# A minibinder against a DUF2946 family protein

The starting design is a 90-residue minibinder that rests its loops and two strands against a DUF2946 family protein from Alcaligenaceae. Every structure and outcome here is computed; none is measured.

Target sequence: MDPSVKDAIARWPDVPAVFGWLSLDPRGRWRLHPQGQAAAGGPGESITNTQIQGFIDRNYERDDAGRWFFQNGPQRVFVRLDAAPYVLRLDDAGHALLTHTGQAVSAISGWWLDDAGQLYAMASQGPGVVLDRDLPPLMERLVTEDGAALLDAIDRLAPARSLRIALPGVYDLAPLRLIDRTRVPATLGFQANPTA

Starting design: MILAFKLPGPPLGPGTKVDVTRQKDEDDNDEDSPQAFYEVRIFDKDGDELLSFYLLVPKSQAKAAIEQLKDQIKDAADDDDDDIDFDIEY

The binder's N-terminal loop runs across target Trp21, Val15 and Trp12. Strand 2 and the loop before it meet the target between Glu45 and Ile52, while strand 3 stretches from target Trp12 past Asn72 to Leu32. Each variant is made from, and compared with, the incumbent: the best design so far.

## The strands and neighbouring loops

Binder Glu31, in a loop, has no lasting contact with the target. What does swapping Glu31 to Asp do?

Prediction: Predicted affinity is essentially unchanged. The shorter acid finds no steady partner either, and the starting design remains the incumbent.

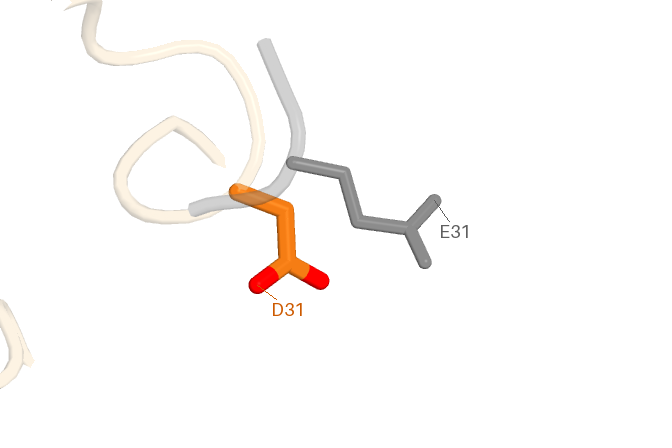
Binder Glu31 to Asp, with the old side chain gray and the new one orange; target residues, blue in close-ups, are too distant to appear here. Throughout, dashed lines are the polar contacts of just the one model drawn; a bond that most other predictions lack is treated as absent in the text.

On strand 3, Tyr54 lies against target Ile52 and Phe55 and makes a backbone hydrogen bond to target Asn72. What follows from Tyr54 to Gln?

Prediction: Predicted affinity decreases. Gln54 still meets target Phe55, but its backbone bonds to target Gly73 instead, and the binder shifts. A polar amide probably suits this hydrophobic patch poorly.

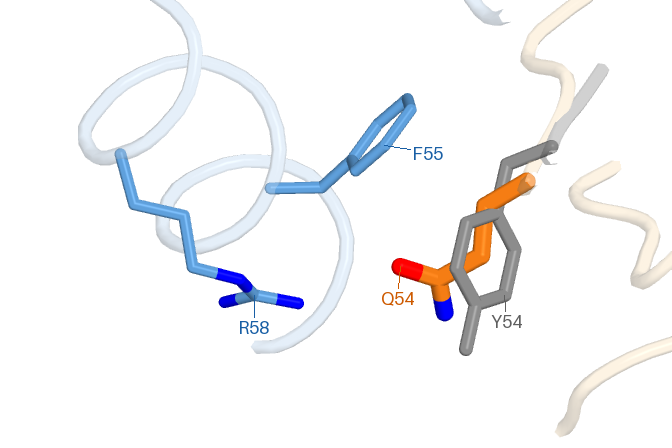
Binder Tyr54 to Gln near target Phe55 and Arg58, with the old binder overlaid on the new pose.

Binder Gln35 touches target Leu32 and hydrogen-bonds to target Glu45 and the Ser46 backbone; binder Glu49 grazes target Ser4. How do Gln35 to Asp and Glu49 to Asn fare together?

Prediction: The pair decreases predicted affinity. Asp35 loses those hydrogen bonds and puts negative charge beside target Glu45, while Asn49 stays peripheral. Repulsion may contribute, though neither swap is tested alone.

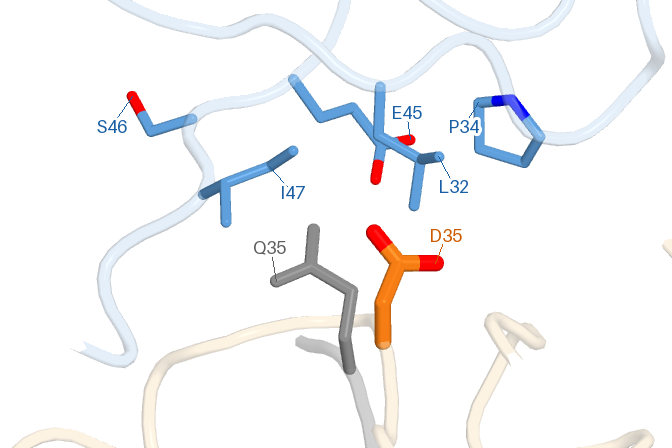
Binder Gln35 to Asp beside target Leu32, Glu45 and Ser46.

Binder Leu51 nestles among target Ala8, Trp12 and Pro74, and binder Tyr54 covers target Ile52 and Phe55. What happens with Leu51 to Glu plus Tyr54 to Lys?

Prediction: Predicted affinity decreases sharply. The binder cannot be placed reliably, so its new contacts are unknown. Burying charges in two hydrophobic patches would plausibly be costly.

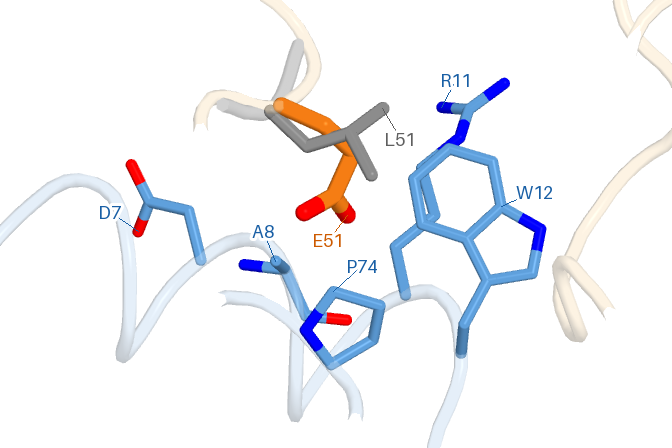
Binder Leu51 to Glu, overlaid on the earlier pose, near target Ala8, Trp12 and Pro74.

What about Tyr54 to Val alone, replacing the ring that rests on target Ile52 and Phe55?

Prediction: Predicted affinity increases, and this variant becomes the incumbent. Val54 keeps both contacts and the backbone bond to target Asn72, and also reaches target Phe70. Compact, nonpolar and at home in strands, valine likely fits this patch more comfortably.

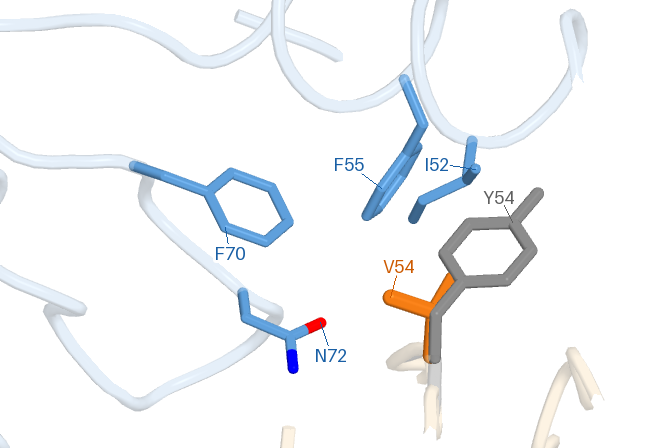
Binder Tyr54 to Val among target Ile52, Phe55, Phe70 and Asn72.

Binder Leu50 makes a backbone hydrogen bond to target Arg11, and binder Ser52 brushes target Ser4 and Gly73. What comes of Leu50 to Ser with Ser52 to Gly?

Prediction: There is a decrease in predicted affinity. Ser50 touches target Arg11 without the backbone bond, and Gly52 only skims target Gly73. The two small residues may loosen the strand.

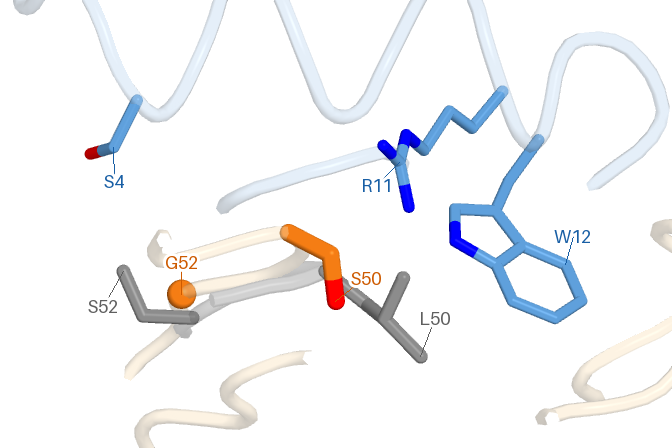
Binder Leu50 to Ser and Ser52 to Gly near target Ser4, Arg11 and Trp12.

With binder Leu50 backbone-bonded to the positively charged target Arg11, how does Leu50 to Asp fare?

Prediction: Predicted affinity decreases. Asp50 forms a salt bridge with target Arg11, but the backbone bond disappears. Pairing the charges apparently does not make up for the local geometry that leucine supports.

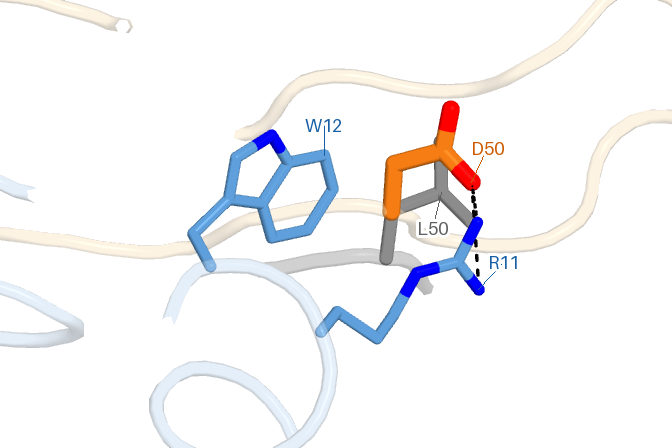
Binder Leu50 to Asp beside target Arg11 and Trp12.

Binder Gln35 still engages target Leu32, Glu45 and Ser46, while binder Glu49 grazes target Ser4 and Arg11. What do Gln35 to Asn and Glu49 to Ala do?

Prediction: A large decrease in predicted affinity follows. Asn35 hardly reaches target Glu45 and loses the hydrogen bonds; Ala49 remains marginal. The shorter amide may lack the necessary reach, although the two swaps cannot be separated.

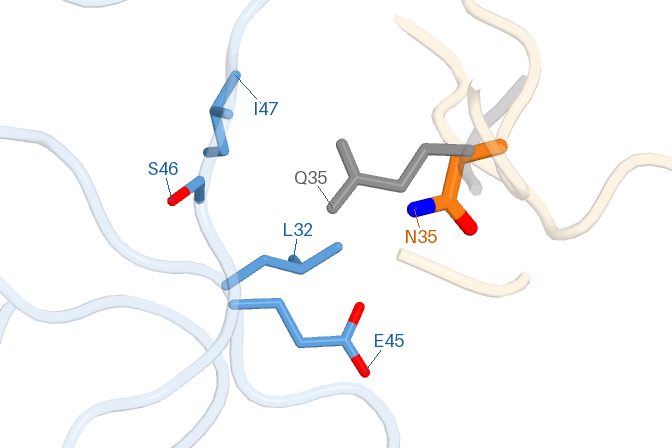
Binder Gln35 to Asn near target Leu32, Glu45, Ser46 and Ile47.

## The N-terminal loop and the target's Ile52 region

Binder Leu3 leans on target Gln75, and binder Ala4 lightly touches target Val15, Pro16 and Gln75. What is the effect of Leu3 to Ile with Ala4 to Pro?

Prediction: Together they increase predicted affinity, and both are carried forward. Ile3 meets target Val18 and Trp21; Pro4 also lies on that tryptophan and makes a backbone hydrogen bond to target Gln75. Added hydrophobic burial and a stiffer loop could both help.

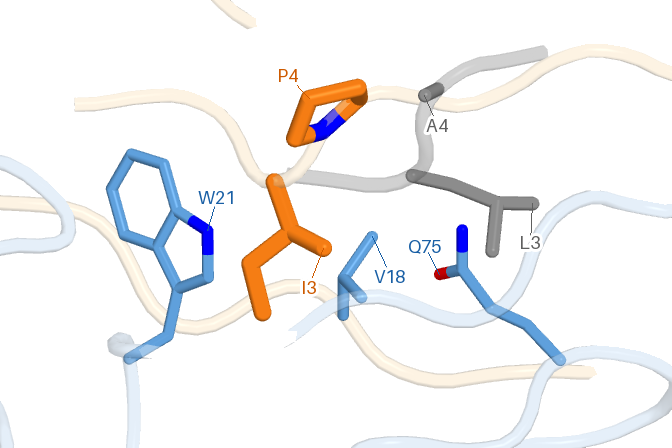
Binder Leu3 to Ile and Ala4 to Pro near target Val18, Trp21 and Gln75, with the old binder overlaid on the new pose.

Binder Gln23 has a backbone bond to target Asn49, and binder Leu56 contacts target Leu32 and Ile47. How about Gln23 to Val plus Leu56 to Ile?

Prediction: Predicted affinity holds about level, so the incumbent stays. Val23 keeps the bond and adds contact with target Gln51 and Ile52, while Ile56 loses target Ile47. Gains and losses may cancel.

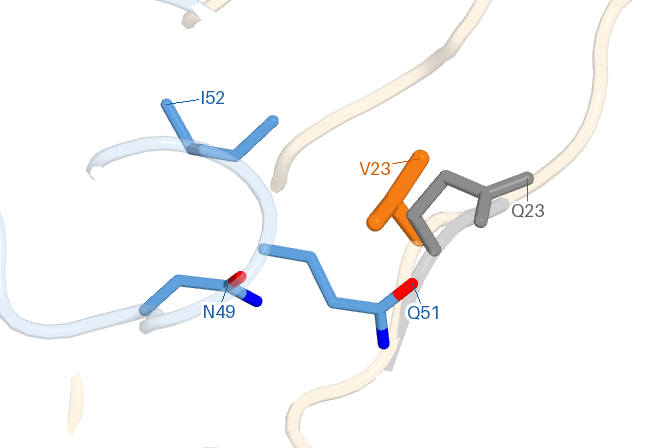
Binder Gln23 to Val beside target Asn49, Gln51 and Ile52.

Binder Leu7 rests on target Trp12, to which binder Pro10 makes a backbone hydrogen bond. What results from Leu7 to Trp and Pro10 to Tyr?

Prediction: Predicted affinity decreases. Tyr10 lies against target Trp12 and Pro13, but Trp7 finds no stable contact. The loop may be unable to seat both bulky rings.

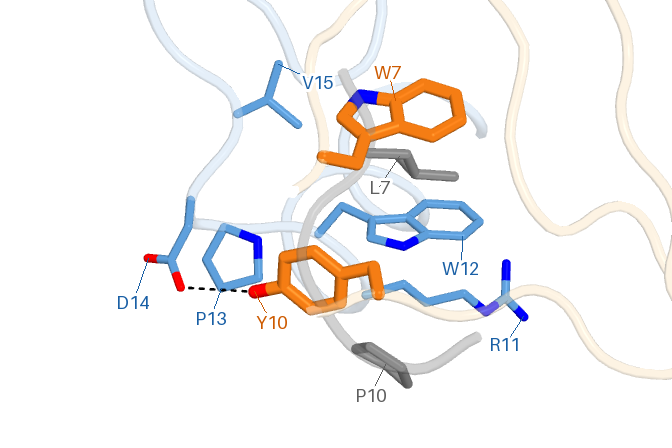
Binder Leu7 to Trp and Pro10 to Tyr along target Arg11 through Val15.

What does Pro10 to Gly do alone, at the position backbone-bonded to target Trp12?

Prediction: This swap increases predicted affinity and joins the incumbent. Gly10 merely brushes target Arg11 and Trp12. Elsewhere, binder Ile3 gains target Leu32 and Val77, while binder Gln35 loses its bond to target Glu45. Local contacts do not explain the gain; flexibility may let the loop settle better.

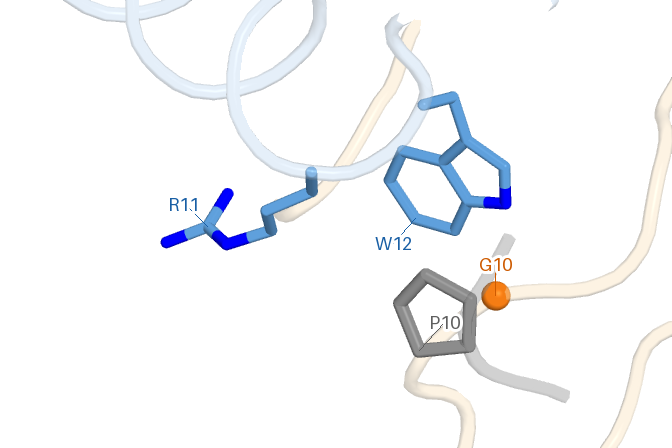
Binder Pro10 to Gly near target Arg11 and Trp12.

Binder Lys6 lies against target Pro16, and binder Leu7 against target Trp12. What happens with Lys6 to Arg and Leu7 to Lys?

Prediction: Predicted affinity decreases steeply. Arg6 has no steady partner, Lys7 scarcely reaches target Trp12, and the binder shifts, with its Ile2 and Ile3 leaving target Leu32. Losing nonpolar cover on the tryptophan may help unseat the loop.

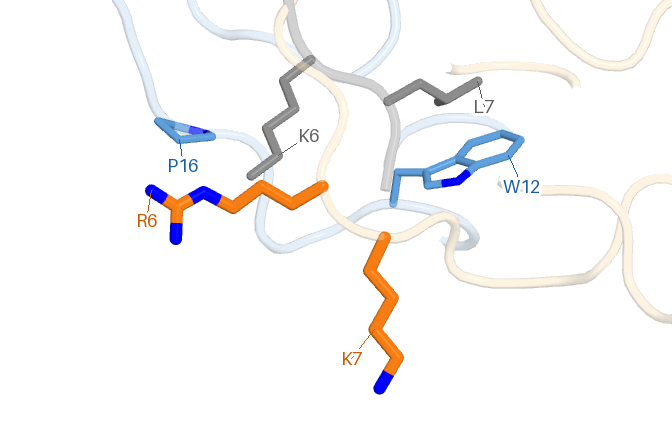
Binder Lys6 to Arg and Leu7 to Lys near target Trp12 and Pro16, with the old binder overlaid on the new pose.

## Around the two ends of strand 3

Binder Leu56 now contacts only target Leu32. What does Leu56 to Ile do by itself?

Prediction: Predicted affinity hardly moves, and the swap is not kept. Ile56 meets target Ile52 instead, apparently trading one hydrophobic contact for a comparable one.

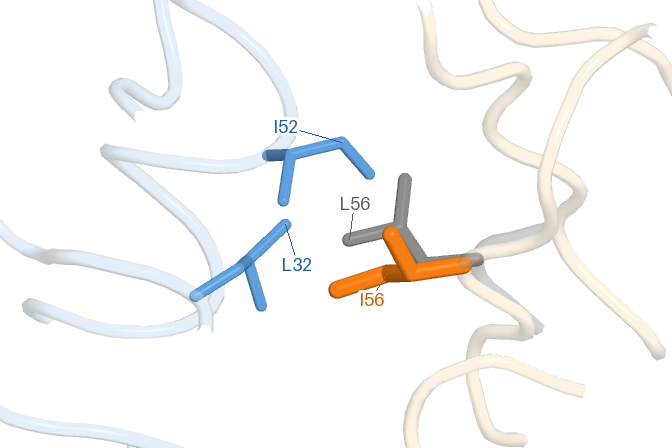
Binder Leu56 to Ile with target Leu32 and Ile52.

Binder Phe37 sits on target Asn49, Gln51 and Ile52, while binder Pro58 now lacks a steady contact. How do Phe37 to Leu and Pro58 to Arg fare?

Prediction: Predicted affinity increases, giving a new incumbent. Leu37 touches target Gln51, Ile52 and Phe55, and Arg58 forms a salt bridge with target Glu45. A closer hydrophobic fit, complementary charge or both could be responsible.

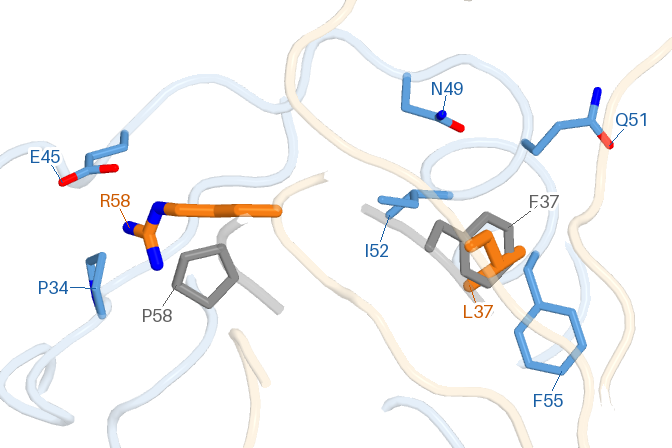
Binder Phe37 to Leu and Pro58 to Arg near target Glu45, Gln51, Ile52 and Phe55.

Binder Ile2 touches target Leu32; binder Leu50 lies against target Arg11 and Trp12, with a backbone bond to the arginine. What comes of Ile2 to Lys plus Leu50 to Ile?

Prediction: The combination greatly decreases predicted affinity. Lys2 only grazes target Trp21, and Ile50 loses its packing as its backbone bond moves to target Trp12. Lost nonpolar contact at either site could be the cause.

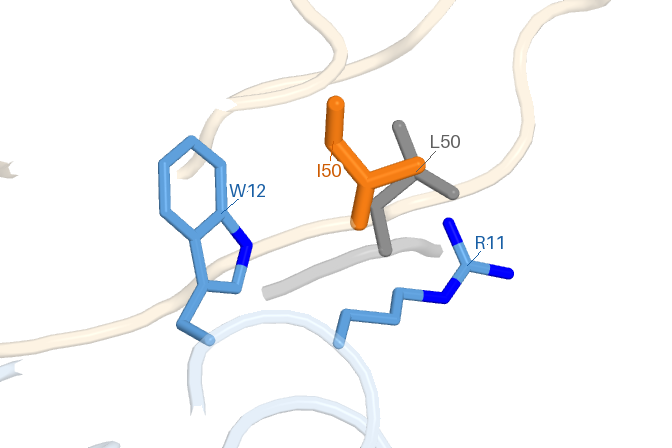
Binder Leu50 to Ile beside target Arg11 and Trp12.

## The whole interface

The best design overall carries Leu3 to Ile, Ala4 to Pro, Pro10 to Gly, Phe37 to Leu, Tyr54 to Val and Pro58 to Arg. Its predicted affinity is far above that of the start, and its interface is modelled with confidence.

Final design: MIIPFKLPGGPLGPGTKVDVTRQKDEDDNDEDSPQALYEVRIFDKDGDELLSFVLLVRKSQAKAAIEQLKDQIKDAADDDDDDIDFDIEY

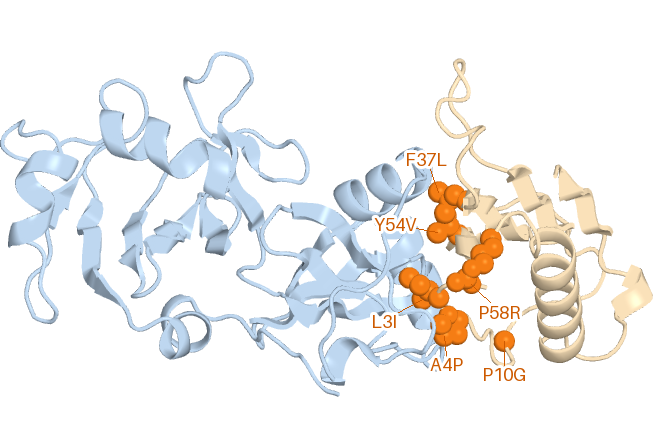
The final complex, with the target pale blue, the binder pale orange and side chains that differ from the start as orange spheres.

The predictions favor nonpolar side chains on this target's hydrophobic patches: binder Ile2, Ile3 and Pro4 around target Trp21 and Leu32; binder Leu7, Leu50 and Leu51 around target Trp12; and compact binder Leu37 and Val54 against target Phe55. Glycine is favored over proline at binder position 10.

Among polar contacts, they favor backbone bonds to target Asn72 and Gln75, a full-length glutamine at binder position 35, and binder Arg58 facing target Glu45. Several of these preferences rest on paired swaps. Binder positions 31 and 56 tolerate conservative changes.

The predictions argue against charges at binder positions 2, 7, 51 and 54, bulky rings at 7 and 10 together, shortening binder Gln35, and giving up binder Leu50, even for a salt bridge.